Q: The target is a DUF2750 domain-containing protein from Flavobacterium, possibly a single domain of it: MQTFKVGDCWSVKNVSESYILVTRIDDVGNNRVVHVSYWDNQEREVLHLPISIEKFISSVKNKIGEKKVPKENLEAILVWQEDLGGVWDIEINEIIDITFSTINFEDMDLDSADLQS

The starting binder is a nanobody, numbered sequentially rather than by an antibody scheme: QVQLVESGGGLVQAGDSLRLSCAASGRTSILLVMGWFRQAPGKERERVASILWGGSSTDYADSVKGRFTISRDNAKRTLYLQMNTLKPEDTAVYYCAALSFDLSEYWGQGTQVTVSS

In silico complex, binder last:
């Protein structure tokens, strides 16, 4: 098993020219979450991904450096914590695919929107 | 799980600016993307702009590029749409919308924007 720590930068399996920054690690009791930020060569950026430790380990490829965690990234984690946020339990490449396939709402059923309220 | 409430609409003249706000409450940490849609009388609802809730990536409809700016404030859990150089064809009901990671859809009730010539 690879070791990792806050400030690590890792490349991501199955996403070309991408990296994640480990911003926080929660490994106390049943709270086993790695928080990361993500960037790639398509100028895609996700500020905060809370990922299960198991899926983080299976998703990363090579350690490529270390970086100080920016304040904005830490602030995003605090909002997640206040909102009792969820945890992704799938591979990082799949999370990225889902996230960016939804950004333009192309697959949203606009007819069903009139039924809300 | 999530409630969306728009504000800031009104009657303005062509060339004016308006800023719309959408207050999000509840478990906003489950959201992947938020955006603005609009629907003019007799027309289909269309996407105006979208932003990753946990990031900085944005997408805009061609008809509003350069005039409208979407943004968010994590601490206030608020989405904004800055609308500059408004035109009569921007007249519509504007809706705040969000998708969660399980693709559940959330909609506000809408706010009217009317742009007179």
């Amino acid at each position: 098993m690879q070791t990792f720590k806050v400030g690590d930068c890792w490349s991501v399996k199955n996403v070309s020219e991408s990296y994640i920054l480990v911003t926080r690690i929660d490994d106390v009791g049943n709270n086993r979450v790695v928080h990361v930020s993500y960037w790639d060569n398509q100028e895609r950026e996700v500020l905060h991904l809370p990922i299960s430790i198991e899926k983080f380990i299976s998703s990363v490829k090579n350690k490529i450096g270390e970086k100080k965690v920016p304040k904005e990234n830490l602030e995003a984690i605090l909002v997640w914590q206040e909102d009792l946020g969820g945890v992704w339990d799938i591979e990082i490449n799949e999370i990225i695919d889902i996230t960016f396939s939804t950004i333009n709402f192309e697959d949203m059923d606009l007819d069903s929107a009139d039924l809300q309220s | 799980q999530v409630q969306l409430v728009e504000s800031g609409g009104g009657l303005v003249q062509a060339g004016d600016s308006l800023r719309l706000s959408c207050a999000a409450s509840g478990r906003t940490s489950i959201l992947l993307v938020m955006g603005w849609f609009r629907q003019a009388p007799g027309k289909e609802r269309e996407r105006v702009a979208s932003i990753l809730w946990g990031g900085s990536s944005t997408d805009y409809a061609d008809s509003v590029k350069g005039r409208f700016t979407i943004s968010r404030d994590n601490a206030k859990r608020t989405l904004y749409l800055q609308m500059n150089t408004l035109k009569p064809e921007d007249t519509a009901v504007y809706y705040c919308a969000a998708l969660s990671f399980d693709l559940s859809e959330y909609w506000g009730q809408g706010t009217q924007v009317t742009v007179s010539s």

Where does it sit?

A: It covers a hydrophobic patch around target Trp88, Phe100, Ile103 and Phe105, flanked by the Glu45 to His48 stretch and by acidic Glu82 and Asp83. Every structure and outcome here is computed, and none is measured. Each design is compared with the reference, the best binder so far.

Q: Does the Ser29Arg variant show enhanced affinity over the starting reference?

A: No, predicted affinity is diminished. Binder Ser29, in CDR1, rests against target Trp80. A long, charged arginine may fit poorly there, but the variant has no reliable pose to confirm it.

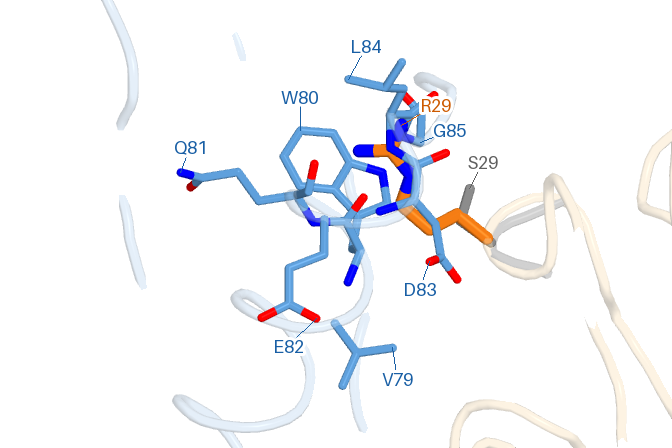
Ser29Arg overlaid on the reference pose near target Trp80 and Asp83, with the old side chain gray, the new one orange and target residues blue. Each close-up shows one of several predicted models, with close polar atoms joined by dashes; only those that persist from model to model count as bonds in the text.

Q: Do Ser29Ala, Ser50Glu and Ser57Asp together improve binding?

A: No, they make predicted binding worse. In CDR2, Ser50 hydrogen-bonds to the backbone of target Ile103, and Ser57 lies against target Phe100. Burying carboxylates there could be costly, but the new pose is uncertain and no single substitution can be blamed.

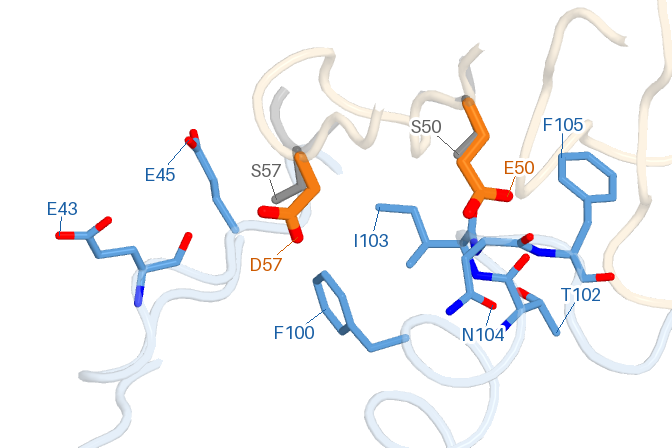
Ser50Glu and Ser57Asp overlaid on the reference pose near target Glu45, Phe100, Ile103 and Phe105.

Q: How does Leu32Tyr compare with the reference in affinity?

A: It is predicted to fall short. Leu32, in CDR1, only grazes target Trp88, Ile98, Thr99 and Thr102. Tyrosine's hydroxyl may be awkward to accommodate in this setting, though its placement is unresolved.

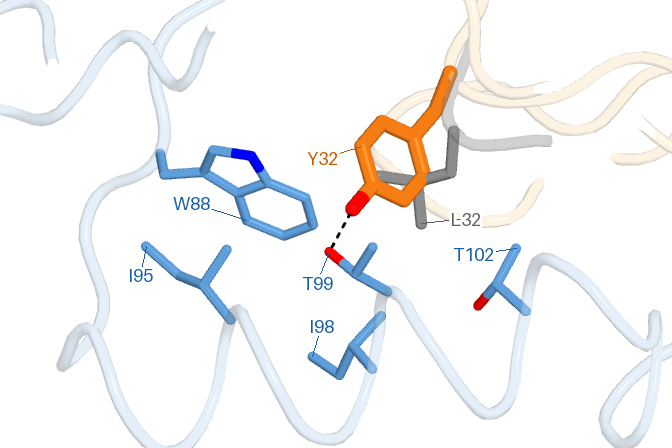
Leu32Tyr beside target Trp88, Ile98, Thr99 and Thr102.

Q: Does binding survive Ser29Arg, Leu32Tyr and Phe101Tyr combined?

A: Yes, predicted binding is about the same, and the reference stays. The pose shifts: binder Arg29 meets target Leu84, Tyr32 packs against target Trp88 and hydrogen-bonds to Thr99, and Tyr101 spreads over target Gly86 to Trp88. A hydrogen bond to target Asp83 and a salt bridge to target Asp114 disappear. Two substitutions that hurt separately are tolerated here, perhaps because of the shift.

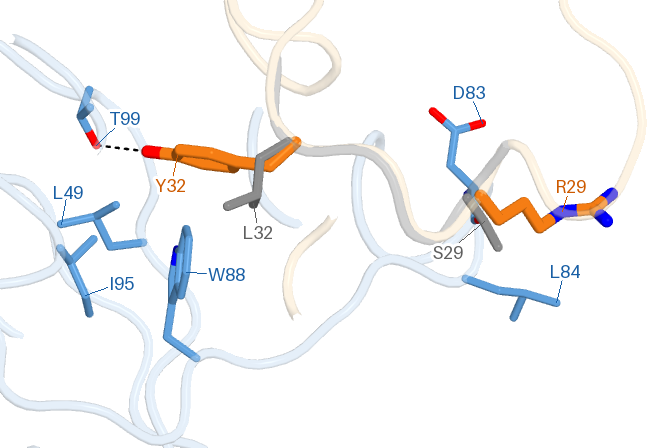
Ser29Arg and Leu32Tyr near target Leu84, Trp88 and Thr99, with the old binder overlaid on the new pose.

Q: Do Gly54Ser, Phe101Tyr and Glu105Met together tend to improve or spoil binding?

A: They tend to improve it in the predictions, and this design becomes the reference. Binder Ser54 keeps the backbone hydrogen bonds to target Leu47 and His48, and Tyr101 stays on target Trp88. In CDR3, Met105 trades glutamate's contacts with target Met108, Asp109 and Ser112 for packing against target Phe105, while binder Arg45 loses its salt bridge. Methionine plausibly suits that aromatic neighbour, but the three substitutions cannot be credited separately.

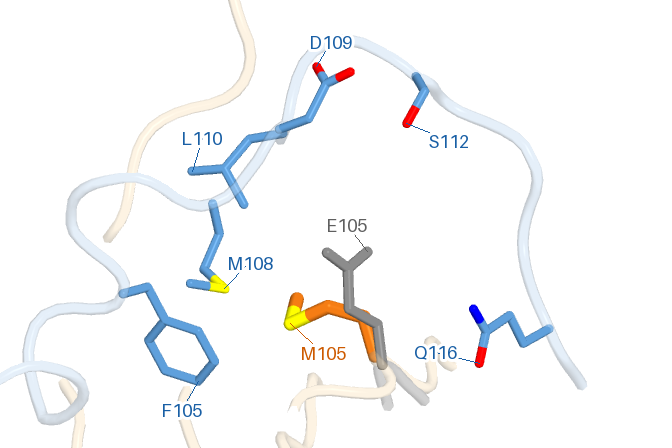
Glu105Met beside target Phe105, Met108, Asp109 and Ser112.

Q: Which better describes Val33Gly: a stronger binder than the reference, or a weaker one?

A: A weaker one, as modelled. Val33, in CDR1, nestles against target Ile103 and Phe105. No dependable pose emerges with glycine, which presumably forfeits that hydrophobic packing.

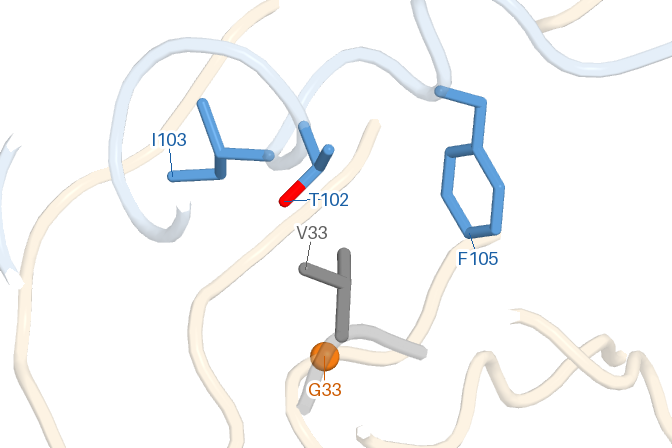
Val33Gly beside target Thr102, Ile103 and Phe105.

Q: Does Ser50Trp show enhanced affinity over the reference?

A: No, predicted affinity is greatly diminished. Binder Ser50 touches target Phe105 while bonding to the Ile103 backbone. Tryptophan removes the hydroxyl and probably overfills the space, although its pose is uncertain.

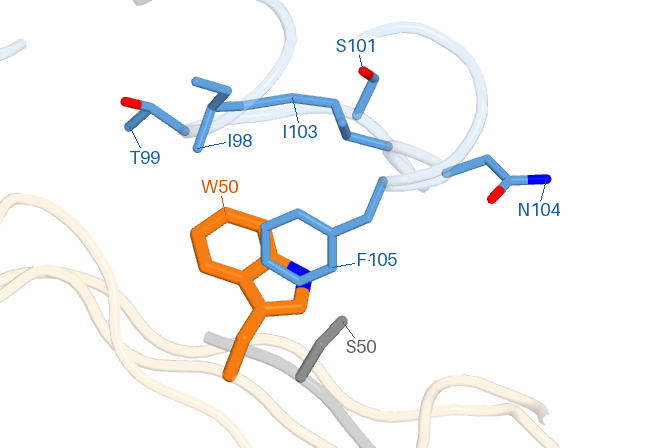
Ser50Trp beside target Ile103, Asn104 and Phe105.

Q: Does Ser56Gln improve binding?

A: No, it is predicted to be roughly neutral and is not kept. This CDR2 residue swaps a hydrogen bond to target Glu45 for one to target Glu72, apparently an even trade.

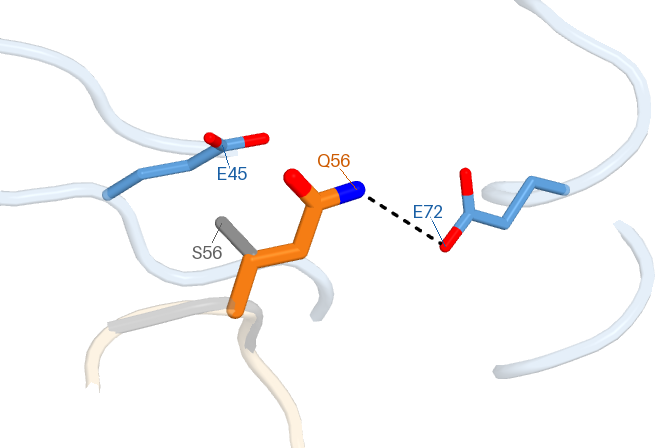
Ser56Gln with target Glu45 and Glu72.

Q: How does Asp59Leu compare with the reference?

A: Its computed affinity falls short. Asp59, in CDR2, only brushes target Asn104, and the variant cannot be placed reliably, so the contacts do not explain the loss.

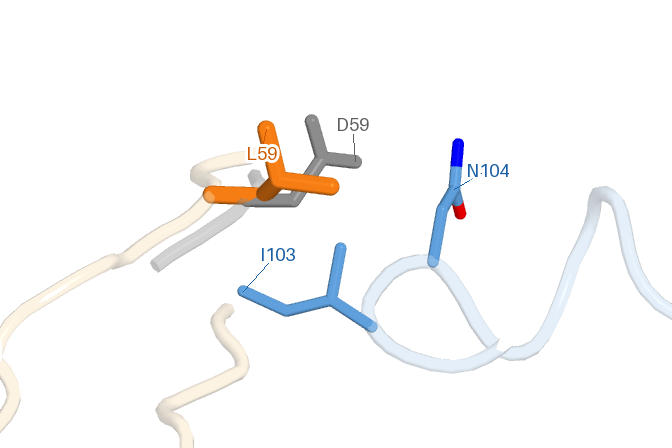
Asp59Leu beside target Ile103 and Asn104.

Q: Does binding survive Thr28His intact?

A: Yes, essentially intact in the prediction, though histidine is not adopted. The hydrogen bond from this CDR1 position to target Asp83 gives way to faint contact with Asp83 and Leu84, suggesting that the bond is dispensable.

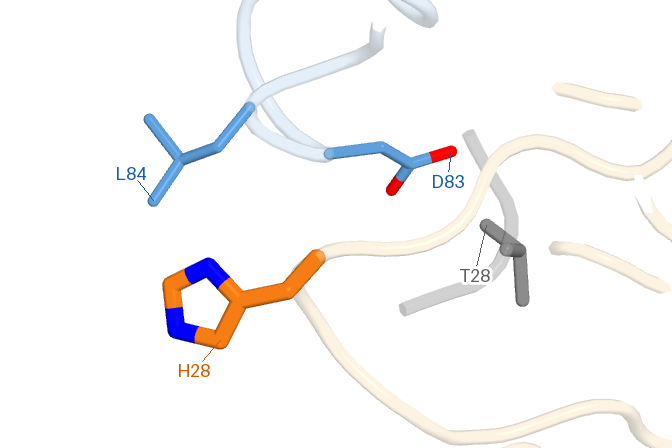
Thr28His near target Asp83 and Leu84, with the old binder overlaid on the new pose.

Q: Does Val33Ala tend to improve or spoil binding?

A: It is expected to spoil it. The pose is unresolved, but a lone methyl probably cannot reach target Ile103 and Phe105 as valine's branches do. That reading also fits the glycine result.

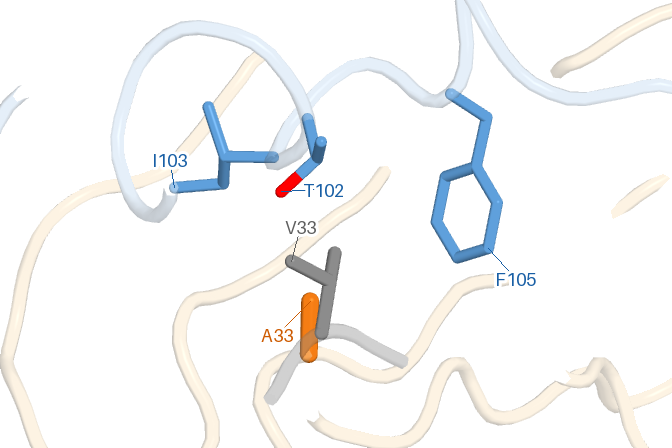
Val33Ala beside target Thr102, Ile103 and Phe105.

Q: Is the Leu99Gln variant a stronger binder or a weaker one?

A: A weaker one, by prediction. Binder Leu99, in CDR3, sits among target Thr102, Phe105 and Met108. A polar amide likely suits this largely nonpolar spot poorly, though no firm pose shows it.

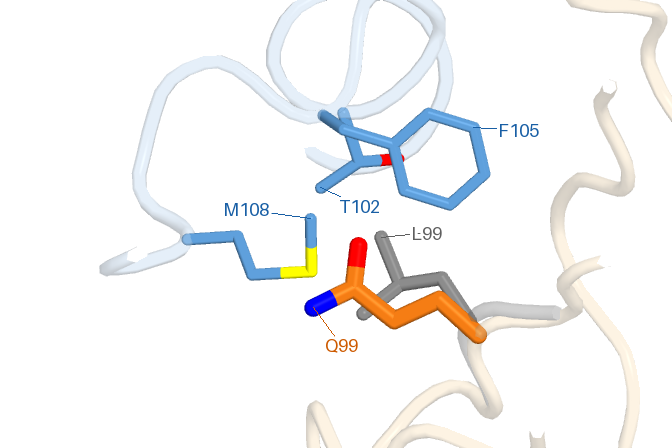
Leu99Gln beside target Thr102, Phe105 and Met108.

Q: Does Gly55Leu enhance affinity?

A: No, modelled affinity is sharply diminished. Gly55, in CDR2, skims target Glu45, Val46 and Leu47. The variant's placement is unclear; leucine may crowd that stretch or disfavor a turn that glycine allows.

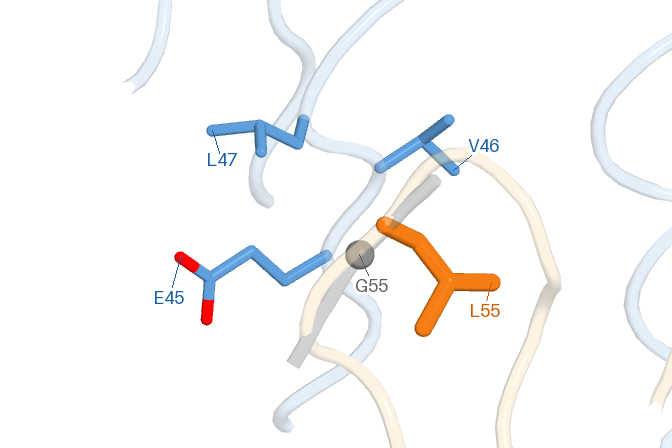
Gly55Leu beside target Glu45, Val46 and Leu47.

Q: Does Gly55Tyr improve binding?

A: No, it makes predicted binding worse, again without a trustworthy pose. Both an aliphatic and an aromatic replacement lose, suggesting that glycine's size or flexibility matters beside this target strand.

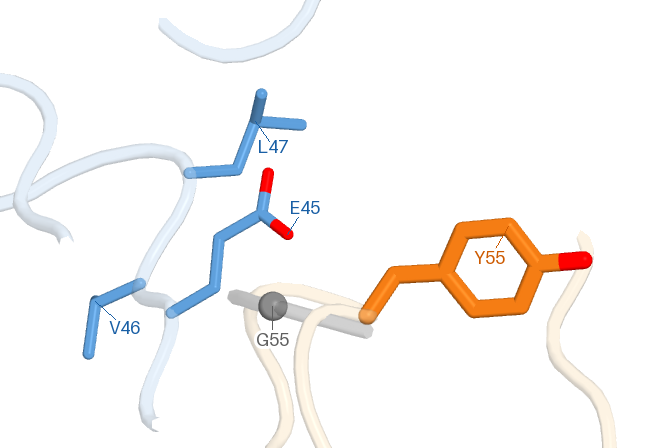
Gly55Tyr beside target Glu45, Val46 and Leu47.

Q: How does Ser57Arg compare with the reference?

A: It falls short in predicted affinity. Binder Ser57 hydrogen-bonds to the backbone of target Glu45 and leans on Phe100. Despite acidic target residues nearby, arginine yields no settled pose, perhaps because it is too long for serine's niche.

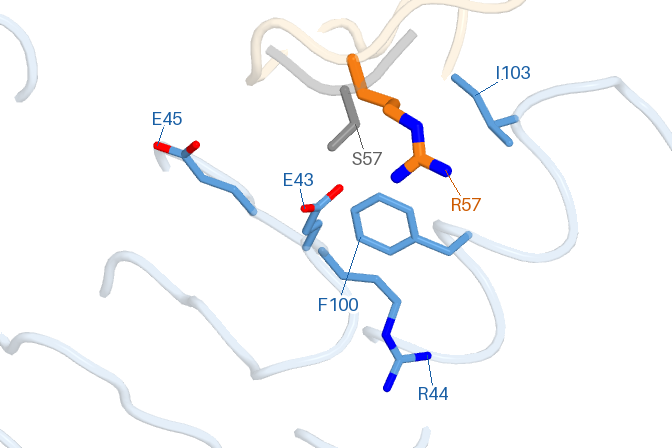
Ser57Arg beside target Glu43, Glu45 and Phe100.

Q: Does binding survive Thr58His intact?

A: Yes, computed binding is comparable, and the reference stands. Either residue at this CDR2 position makes only glancing contact with target Ile103, so little seems to be at stake.

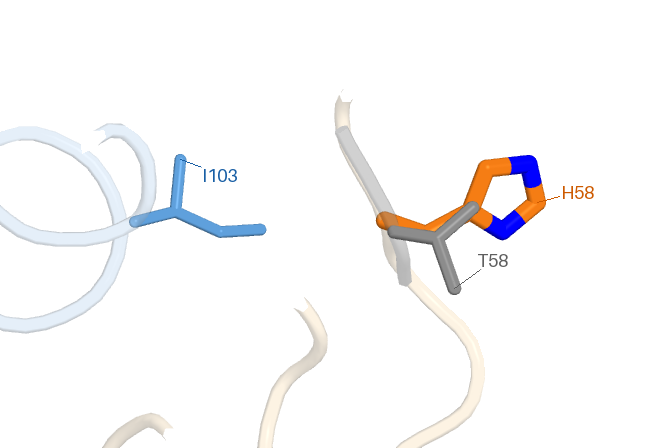
Thr58His beside target Ile103.

Q: Does Ser56Gly tend to improve or spoil binding?

A: It is predicted to improve it greatly, and this design becomes the reference. Serine's hydrogen bond to target Glu45 goes, and glycine itself hardly contacts the target. However, binder Gly55 now pairs backbone to backbone with target Leu47, taking over from binder Ser54, and binder Ser57 pairs likewise with target Glu45. Glycine's flexibility may let the loop align with the target strand in a way that serine and glutamine do not.

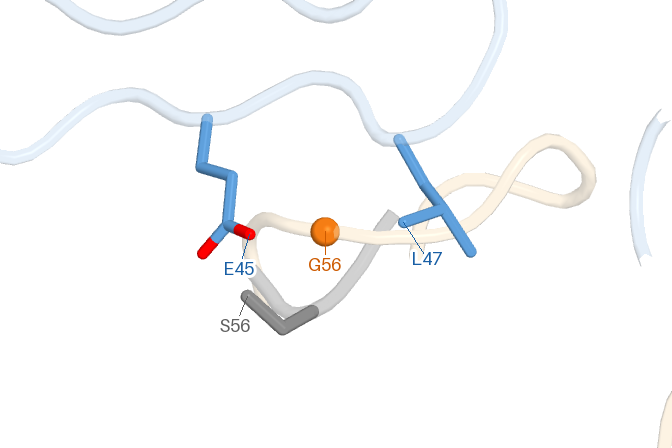
Ser56Gly beside target Glu45 and Leu47.

Q: Is the Leu32Phe variant stronger than the reference, or weaker?

A: It is predicted to be stronger, and it is kept. In the reference, binder Leu32 packs against target Thr102; phenylalanine also reaches target Trp88, Ile98 and Thr99. The ring seems to fill this pocket with no hydroxyl to satisfy, although the tyrosine results come from different backgrounds.

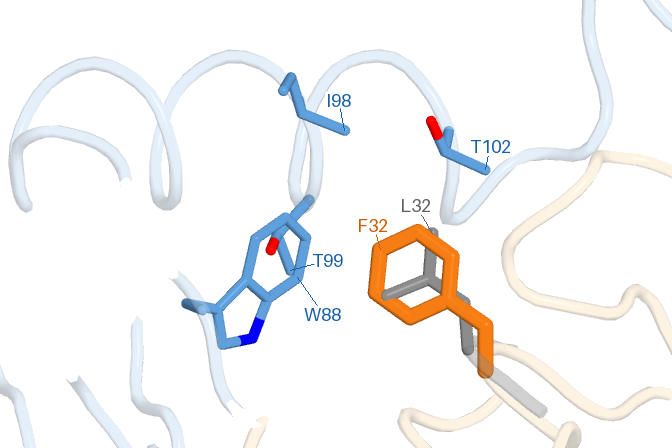
Leu32Phe beside target Trp88, Ile98, Thr99 and Thr102.

Q: Which design is best overall?

A: The one carrying Leu32Phe, Gly54Ser, Ser56Gly, Phe101Tyr and Glu105Met. It has a confidently modelled interface and is predicted to bind far better than the start.

Its sequence is: QVQLVESGGGLVQAGDSLRLSCAASGRTSILFVMGWFRQAPGKERERVASILWSGGSTDYADSVKGRFTISRDNAKRTLYLQMNTLKPEDTAVYYCAALSYDLSMYWGQGTQVTVSS

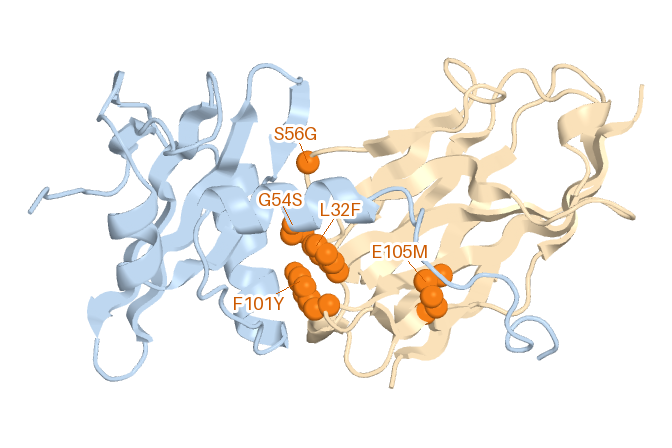
The whole final complex, with the target pale blue, the binder pale orange and side chains that differ from the start as orange spheres.

Q: What does this target want from a binder?

A: The predictions favor hydrophobic coverage of target Trp88 and the Ile98 to Met108 region, with phenylalanine at binder position 32, valine at 33 and leucine at 99. Binder Leu52, Tyr101 and Met105 also pack there, and binder Arg77 pairs with target Glu82 and Asp83, though their individual value is unknown.

They also favor a compact CDR2, with glycines at 55 and 56 for backbone pairing along target Glu45 to Leu47, and serines at 50 and 57 to hydrogen-bond to the target backbone. Binder positions 28 and 58 look more tolerant. The predictions argue against bulk at binder positions 50, 55 and 57, shrinking Val33, making Leu99 polar, replacing Asp59 with leucine, and introducing Arg29 or Tyr32 alone.